# Reading the interface of a minibinder for a PilZ domain protein

The target is a PilZ domain-containing protein from Desulfobotulus: MIQTKNPAEKRRFPFRPETRNLIHFTVLGEEGAITMQGMGRTLNISLGGVLLEIHAPVPEGKKVQLSMGMGDDVLDLDAVVAHARPSGKNTIYAGLSFLPMTGPKAKLLSLFIEQFESE

The starting design is a minibinder of 67 residues: MEIEIDEEEFEPAKYILEDQSIKSALKMLGHQIKKFPEIKDEEVKKESAKDIKYMIIFIKEKIEEEQ

Here is the predicted structure of the unmutated complex.
């Protein structure tokens, strides 16, 4: 049996509010070894991914463990570096695509993002 | 011996943290300390220690500003 995605999920990804949340990341290599780490902030976020401003040139295609400040909590997300480019300042803009997450985690992220719809 | 802080080393962390609360920064600092022993590569570990140092400096200065 082939599982199909709910069509409404495509429409959630276009909503991508600007954010400024503190983050910490680790880049994973072979056997899950941490090959890079750093701090930064979010610039925008959706259910499908996040744009970060960071100080380290992260390699495209690598797996990343992201820890994002969400009010008084930290949300841990798994992702892949989709693109990375210099900001024109002394920083890097990195776009991450989220890997599949558990239902409860997706719900928490959705609730966080929905806060910006009422503004 | 006093702790020496190079202003150029501090400035990059400052802009990342400037809109963050002390509570949020403390929670993230705790997370960074927890991750630190998982790092085996010496160069990555040095960078993590530097980021932890900058986070501590930021939190200290933020507390002092609120006095």
């Amino acid at each position: 049996m082939i599982q199909t995605k709910n069509p409404a999920e495509k429409r959630r990804f276009p909503f991508r509010p600007e954010t400024r949340n503190l983050i910490h990341f680790t880049v994973l290599g072979e056997e899950g070894a941490i090959t890079m780490q750093g701090m930064g902030r979010t610039l925008n976020i959706s259910l499908g991914g996040v744009l970060l401003e960071i100080h380290a040139p992260v390699p495209e295609g690598k797996k990343v463990q992201l820890s994002m400040g969400m009010g008084d909590d930290v949300l841990d997300l798994d992702a892949v570096v989709a693109h990375a480019r210099p900001s024109g300042k002394n920083t890097i803009y990195a776009g991450l695509s989220f890997l599949p997450m558990t239902g409860p985690k997706a719900k928490l992220l959705s609730l966080f993002i929905e806060q910006f719809e009422s503004e | 011996m006093e702790i020496e802080i190079d202003e150029e080393e501090f400035e990059p962390a400052k802009y990342i943290l400037e809109d963050q609360s002390i509570k949020s920064a403390l929670k993230m600092l705790g997370h960074q300390i927890k991750k630190f022993p998982e790092i085996k590569d010496e160069e990555v570990k040095k960078e993590s220690a530097k980021d932890i140092k900058y986070m501590i400096i930021f939190i200290k200065e933020k507390i002092e500003e609120e006095q």

The binder lays three helices across the target's strands and adjoining loops. Helix 1 lies by target G40, R41 and H55. Helix 2 runs from the acidic loop at target D72 across L22, H24 and S67, and helix 3 meets the target strand from T35 to M39.

All structures and outcomes here are computed predictions, untested by experiment. Each variant is built on and compared with the template, meaning the best design so far, and substitutions always refer to binder positions.

## Helices 1 and 2

Is Y to D at position 15, with A to L at position 49, neutral for binding?

Result: Yes, it is predicted to be about neutral, and the template stays. Binder Y15 in helix 1 rests against target R41 and E53, whereas the shorter aspartate only grazes R20 and R41. A new salt bridge from binder D19 to target R20 may compensate. Position 49 in helix 3 makes no lasting contact either way.

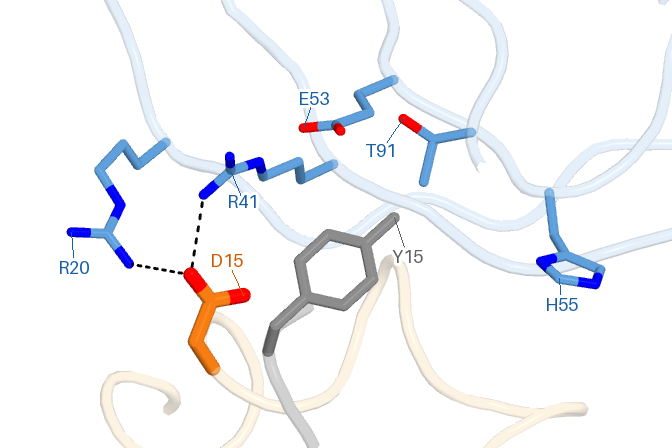
Y to D at position 15 is shown near target R20, R41 and E53, with the old side chain gray, the new one orange and target residues blue. These views use one predicted model apiece and draw its polar contacts as dashes; a bond that most other predictions lack is treated as absent in the text.

Could H to K at position 31 weaken the interaction?

Result: Unlikely; predicted binding stays similar, and the template is unchanged. Binder H31 in helix 2 hydrogen-bonds to target S67. Lysine instead touches target V74 and forms a salt bridge with D76, apparently an even trade here.

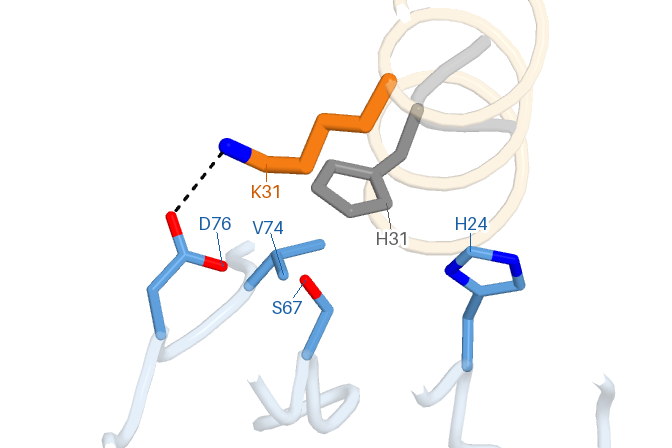
H to K at position 31 is shown with target H24, S67, V74 and D76.

Might I to T at position 16, together with H to K at position 31, make a weaker binder?

Result: Yes, a far weaker one is predicted. Lysine again pairs with target D76, but threonine loses the isoleucine's packing against target G40 and H55, and the binder shifts. Since the lysine alone is neutral on this template, the smaller, more polar residue at 16 is the likely cause, alone or in combination.

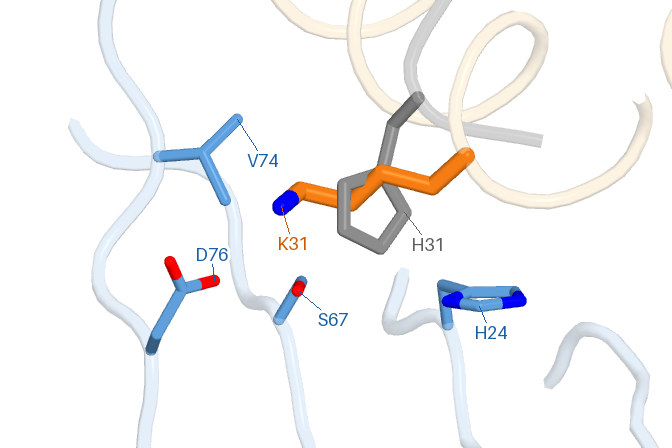
This variant's H to K at position 31 appears beside target S67 and D76.

Is K to T at position 27, with Q to L at position 32, a neutral change?

Result: No, it is predicted to be beneficial, and both substitutions enter the template. In helix 2, threonine gives up the lysine's salt bridge to target D73 and hydrogen-bonds to the backbone of G71 instead of D72. Leucine touches target H24 and M39 as glutamine does, and its hydrocarbon side chain may suit them better. Binder H31 also gains a hydrogen bond to target H24. Neither substitution can be credited separately.

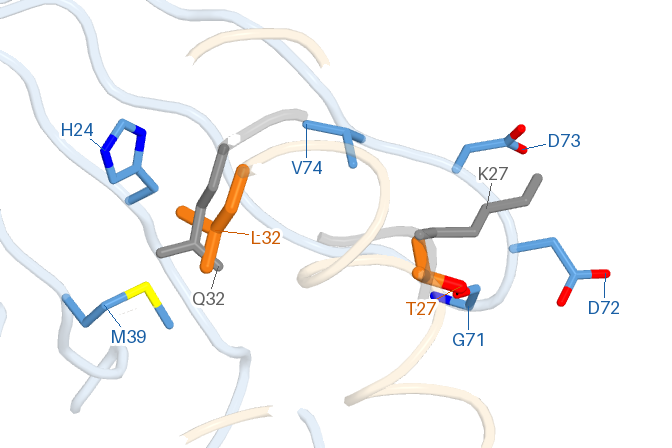
K to T at position 27 and Q to L at position 32 are shown with target H24, M39, G71 and D72.

Could H to K at position 31 weaken the interaction on this new template?

Result: Yes, predicted binding weakens, so histidine stays. Lysine keeps the hydrogen bond to target S67 and reaches D76, but lacks the bond to H24. Binder K23 and T27 also lose contacts with the loop around target D72. With histidine now more fully engaged, there may be more to lose.

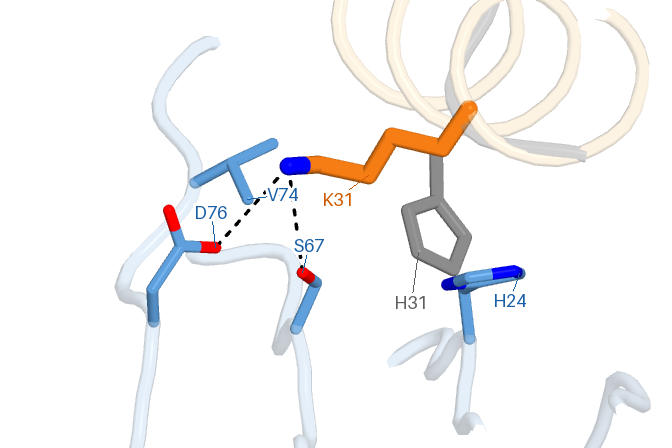
H to K at position 31 is shown near target H24, S67 and D76, with the old binder laid onto the new pose.

## Helix 3 and the target strand around M36

Would Y to E at position 15, with V to N at position 44, make a weaker binder?

Result: Yes, much weaker in the prediction, and the pair is dropped. Position 15 only brushes the target before and after. Binder V44 in helix 3 sits against target T35, M36 and Q37, whereas asparagine hydrogen-bonds to the backbone of target G32 and I34. Lost nonpolar packing may matter, though this variant cannot separate the substitutions.

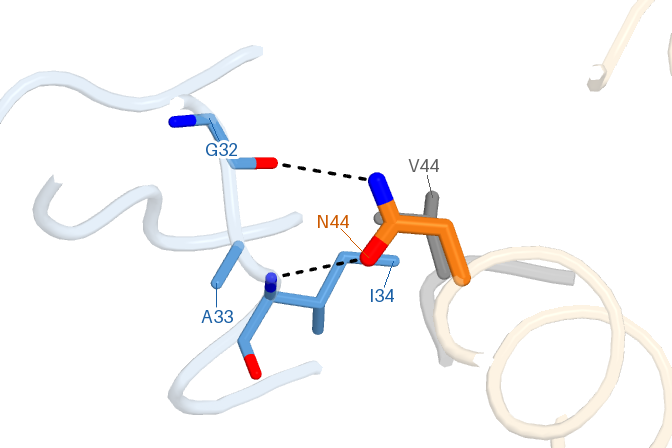
V to N at position 44 is shown near target G32, A33 and I34, with the old binder overlaid on the new pose.

Is V to H at position 44 neutral on its own?

Result: No, it is predicted to be detrimental, so valine stays. Histidine leaves the valine's patch for target I34, and binder H31 loses its hold on target H24. A larger, polar ring seems to fit this strand less well.

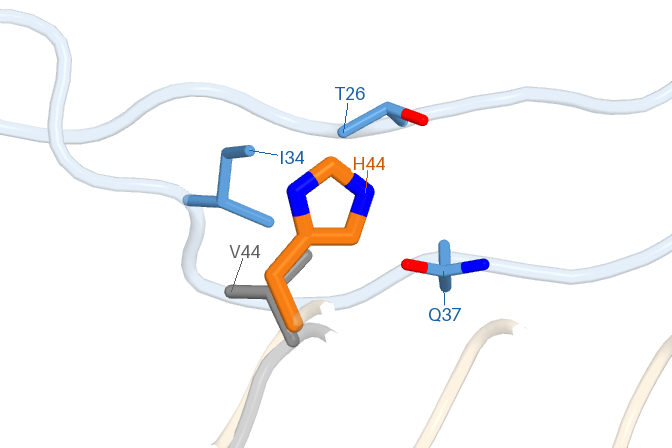
V to H at position 44 is shown with target T26, I34 and Q37, the old binder superimposed on the new pose.

## The binder's loops and neighboring helices

Could I to V at position 16, with Q to L at position 20, weaken the interaction?

Result: Yes, weaker binding is expected, and neither is kept. Valine touches target L22, G40 and R41 but loses H55. In the binder's loop, leucine still meets target L22, but its side chain cannot make the glutamine's hydrogen bond to the backbone of target R20. Either loss could contribute.

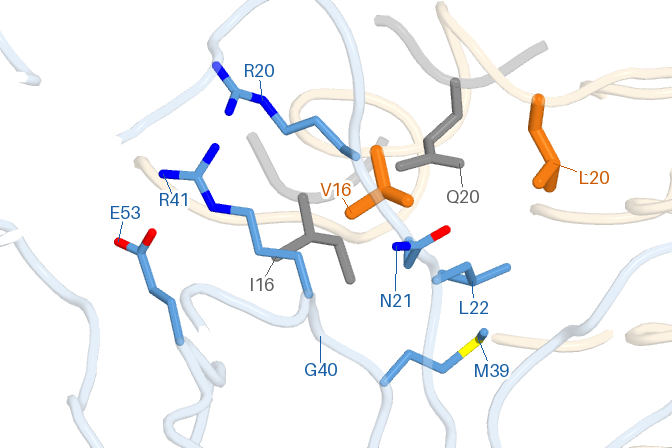
I to V at position 16 and Q to L at position 20 appear with target R20, L22, G40 and R41.

Might I to S at position 39, with E to L at position 47, make a weaker binder?

Result: Yes, predicted binding is far weaker, and the template stands. Binder I39, in a loop, leans on target I34, while the small, polar serine finds no stable partner. Leucine in helix 3 engages target Q37 more than glutamate does. That gain may be too little to replace the hydrophobic contact, although the effects are not isolated.

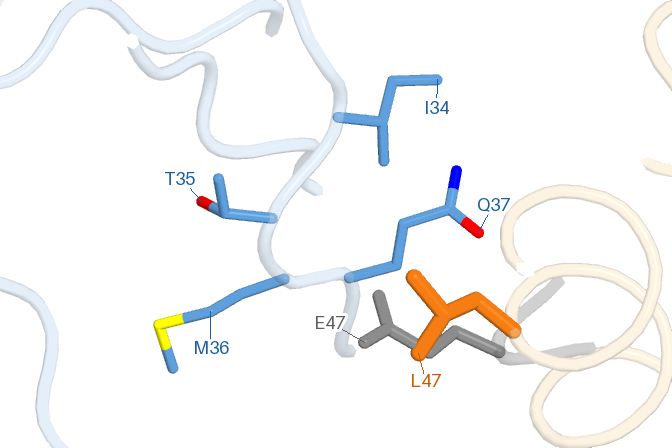
E to L at position 47 is shown along target I34 to Q37, with the old binder laid onto the new pose.

Is E to W at position 18, with S to V at position 24, neutral for binding?

Result: No, it is modelled as detrimental, and both are left out. Position 18 in helix 1 only skims the target with either side chain. Valine in helix 2 presses on target D72 and V74, where serine merely brushes L22. The binder shifts, and its K23 and T27 lose contacts with target D72, so the added bulk may be displacing it.

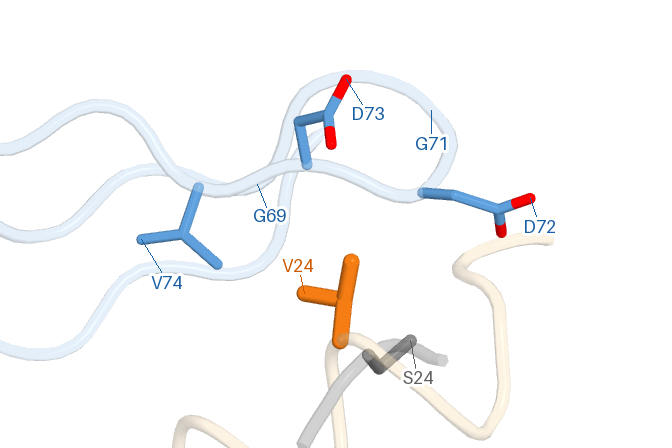
S to V at position 24 is shown beside target G71, D72 and V74.

## Helix 1 beside target H55

Could P to F at position 12 weaken the interaction?

Result: Unlikely; it is predicted to strengthen it, and F12 joins the template. Proline touches target H55, while phenylalanine also reaches G40, I54 and T91. The broad aromatic ring probably covers surface that proline cannot, and removing proline may also favor the helix.

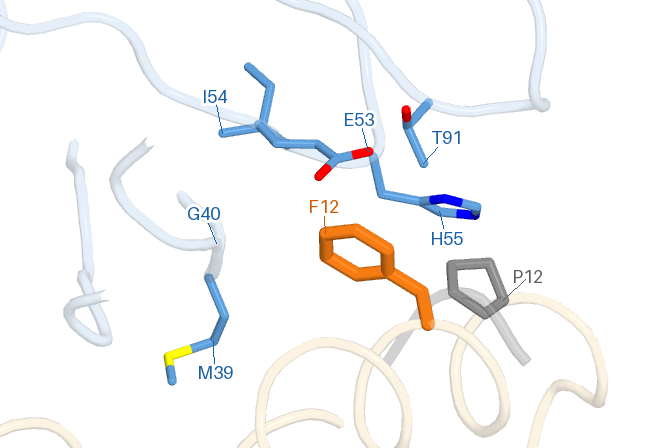
P to F at position 12 is shown among target G40, I54, H55 and T91.

Would E to K at position 9 make a weaker binder?

Result: Not weaker, just about equivalent in the prediction, so the template keeps glutamate. Both side chains hardly reach target H55, which may be why reversing the charge matters so little.

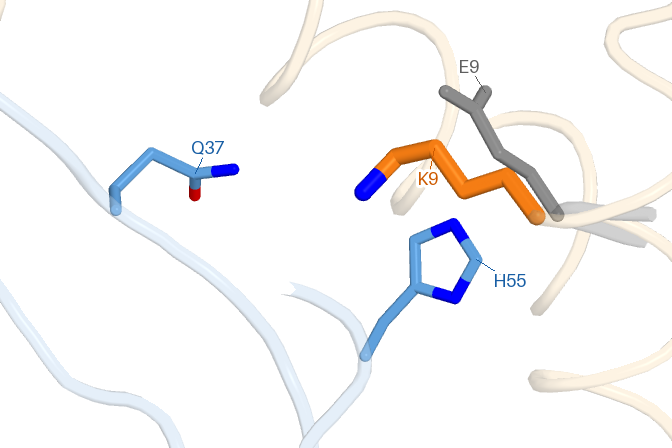
E to K at position 9 is shown with target Q37 and H55.

## The sheet around target H24 and its flanks

Is K to Q at position 35 a neutral change?

Result: Yes, it is computed to be about neutral, and lysine stays. Glutamine in helix 2 still lies against target H24 but loses the hydrogen bond to Q65, suggesting that this bond is dispensable.

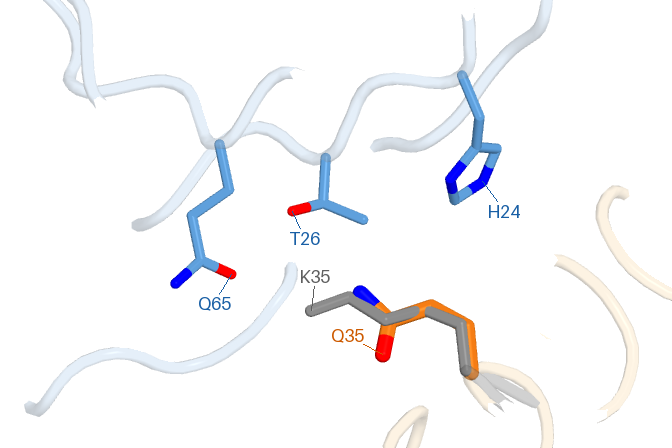
K to Q at position 35 appears with target H24, T26 and Q65.

Could E to D at position 9, with M to L at position 28, weaken the interaction?

Result: Unlikely; predicted binding stays similar, and neither is adopted. Aspartate hydrogen-bonds to target H55. Leucine in helix 2 preserves the methionine's nonpolar contacts with target L22, I23 and M39, and adds H24. Binder H31 loses its hydrogen bond to target H24, so gains and losses may cancel.

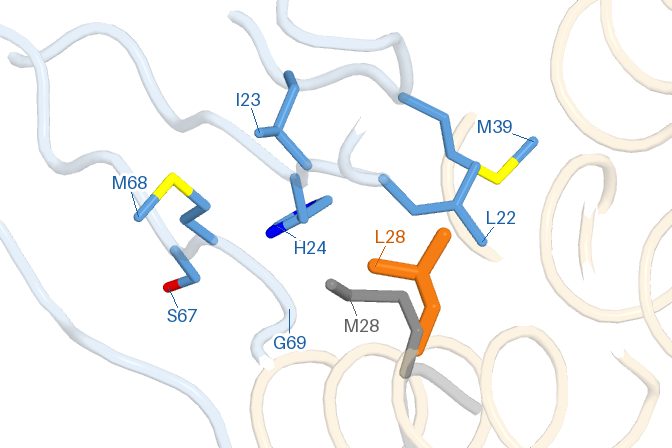
M to L at position 28 is shown with target L22, I23, H24 and M39.

Might H to K at position 31 make a weaker binder now that the template carries F12?

Result: Yes, a far weaker one is predicted, and histidine stays. Lysine pairs with target D76 but hydrogen-bonds to neither H24 nor S67. Binder F12 also slips off target G40 and I54. The salt bridge apparently cannot make up for these losses.

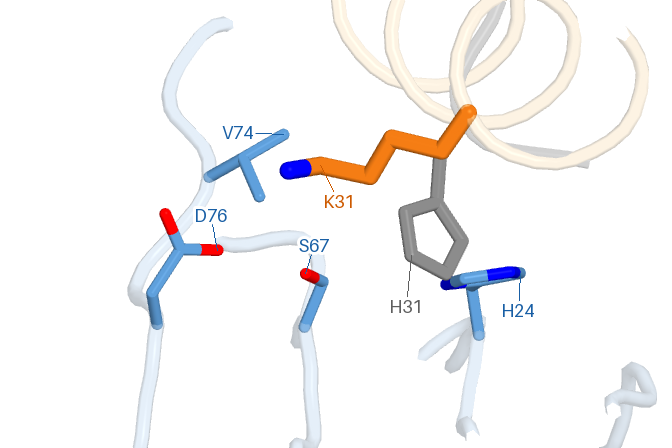
H to K at position 31 is shown with target H24, S67 and D76, the old binder overlaid on the new pose.

Is E to K at position 9, with V to N at position 44, neutral for binding?

Result: No, it is predicted to be strongly detrimental, and the pair is discarded. Position 9 still only grazes target H55. Asparagine keeps target M36 and Q37 but loses T35, while binder H31 and K35 lose interactions with target H24. Because the lysine alone is neutral on this template, replacing valine with a polar amide is the likely cause.

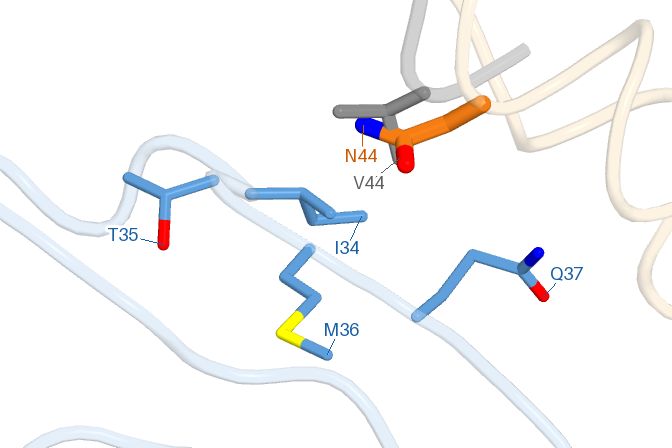
V to N at position 44 is shown beside target I34, T35, M36 and Q37.

## The whole interface

The best design carries P to F at position 12, K to T at position 27 and Q to L at position 32. It is predicted to bind far better than the start, with a confidently modelled interface.

Its sequence is: MEIEIDEEEFEFAKYILEDQSIKSALTMLGHLIKKFPEIKDEEVKKESAKDIKYMIIFIKEKIEEEQ

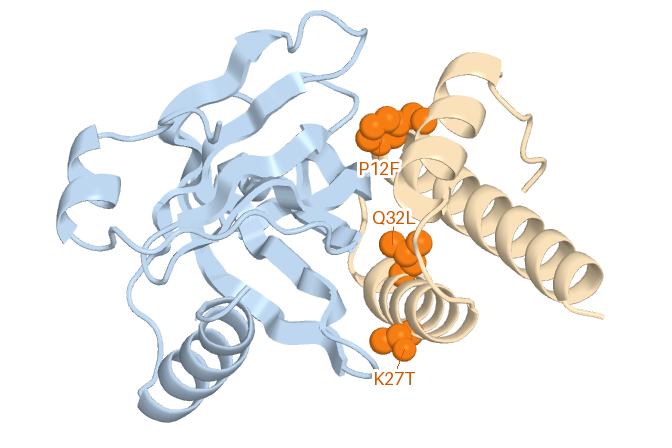
The final complex is shown with the target pale blue, the binder pale orange and the side chains that differ from the start as orange spheres.

The predictions favor nonpolar packing across the target's strands, supported by well-placed hydrogen bonds. In binder helix 1, that means an aromatic ring at 12 beside target H55, and probably isoleucine at 16. In helix 2, they favor T27 and L32 as a pair, a hydrophobic side chain such as methionine or leucine at 28, and histidine at 31 linking target H24 and S67. Along target I34 to Q37, they favor a compact valine at binder position 44, and probably a hydrophobic residue at 39.

Binder positions 9 and 35 tolerate the substitutions tried. The changes to avoid are polar residues at 44, probably also at 16 and 39, the bulky pair at 18 and 24, and lysine at 31 once histidine there engages target H24.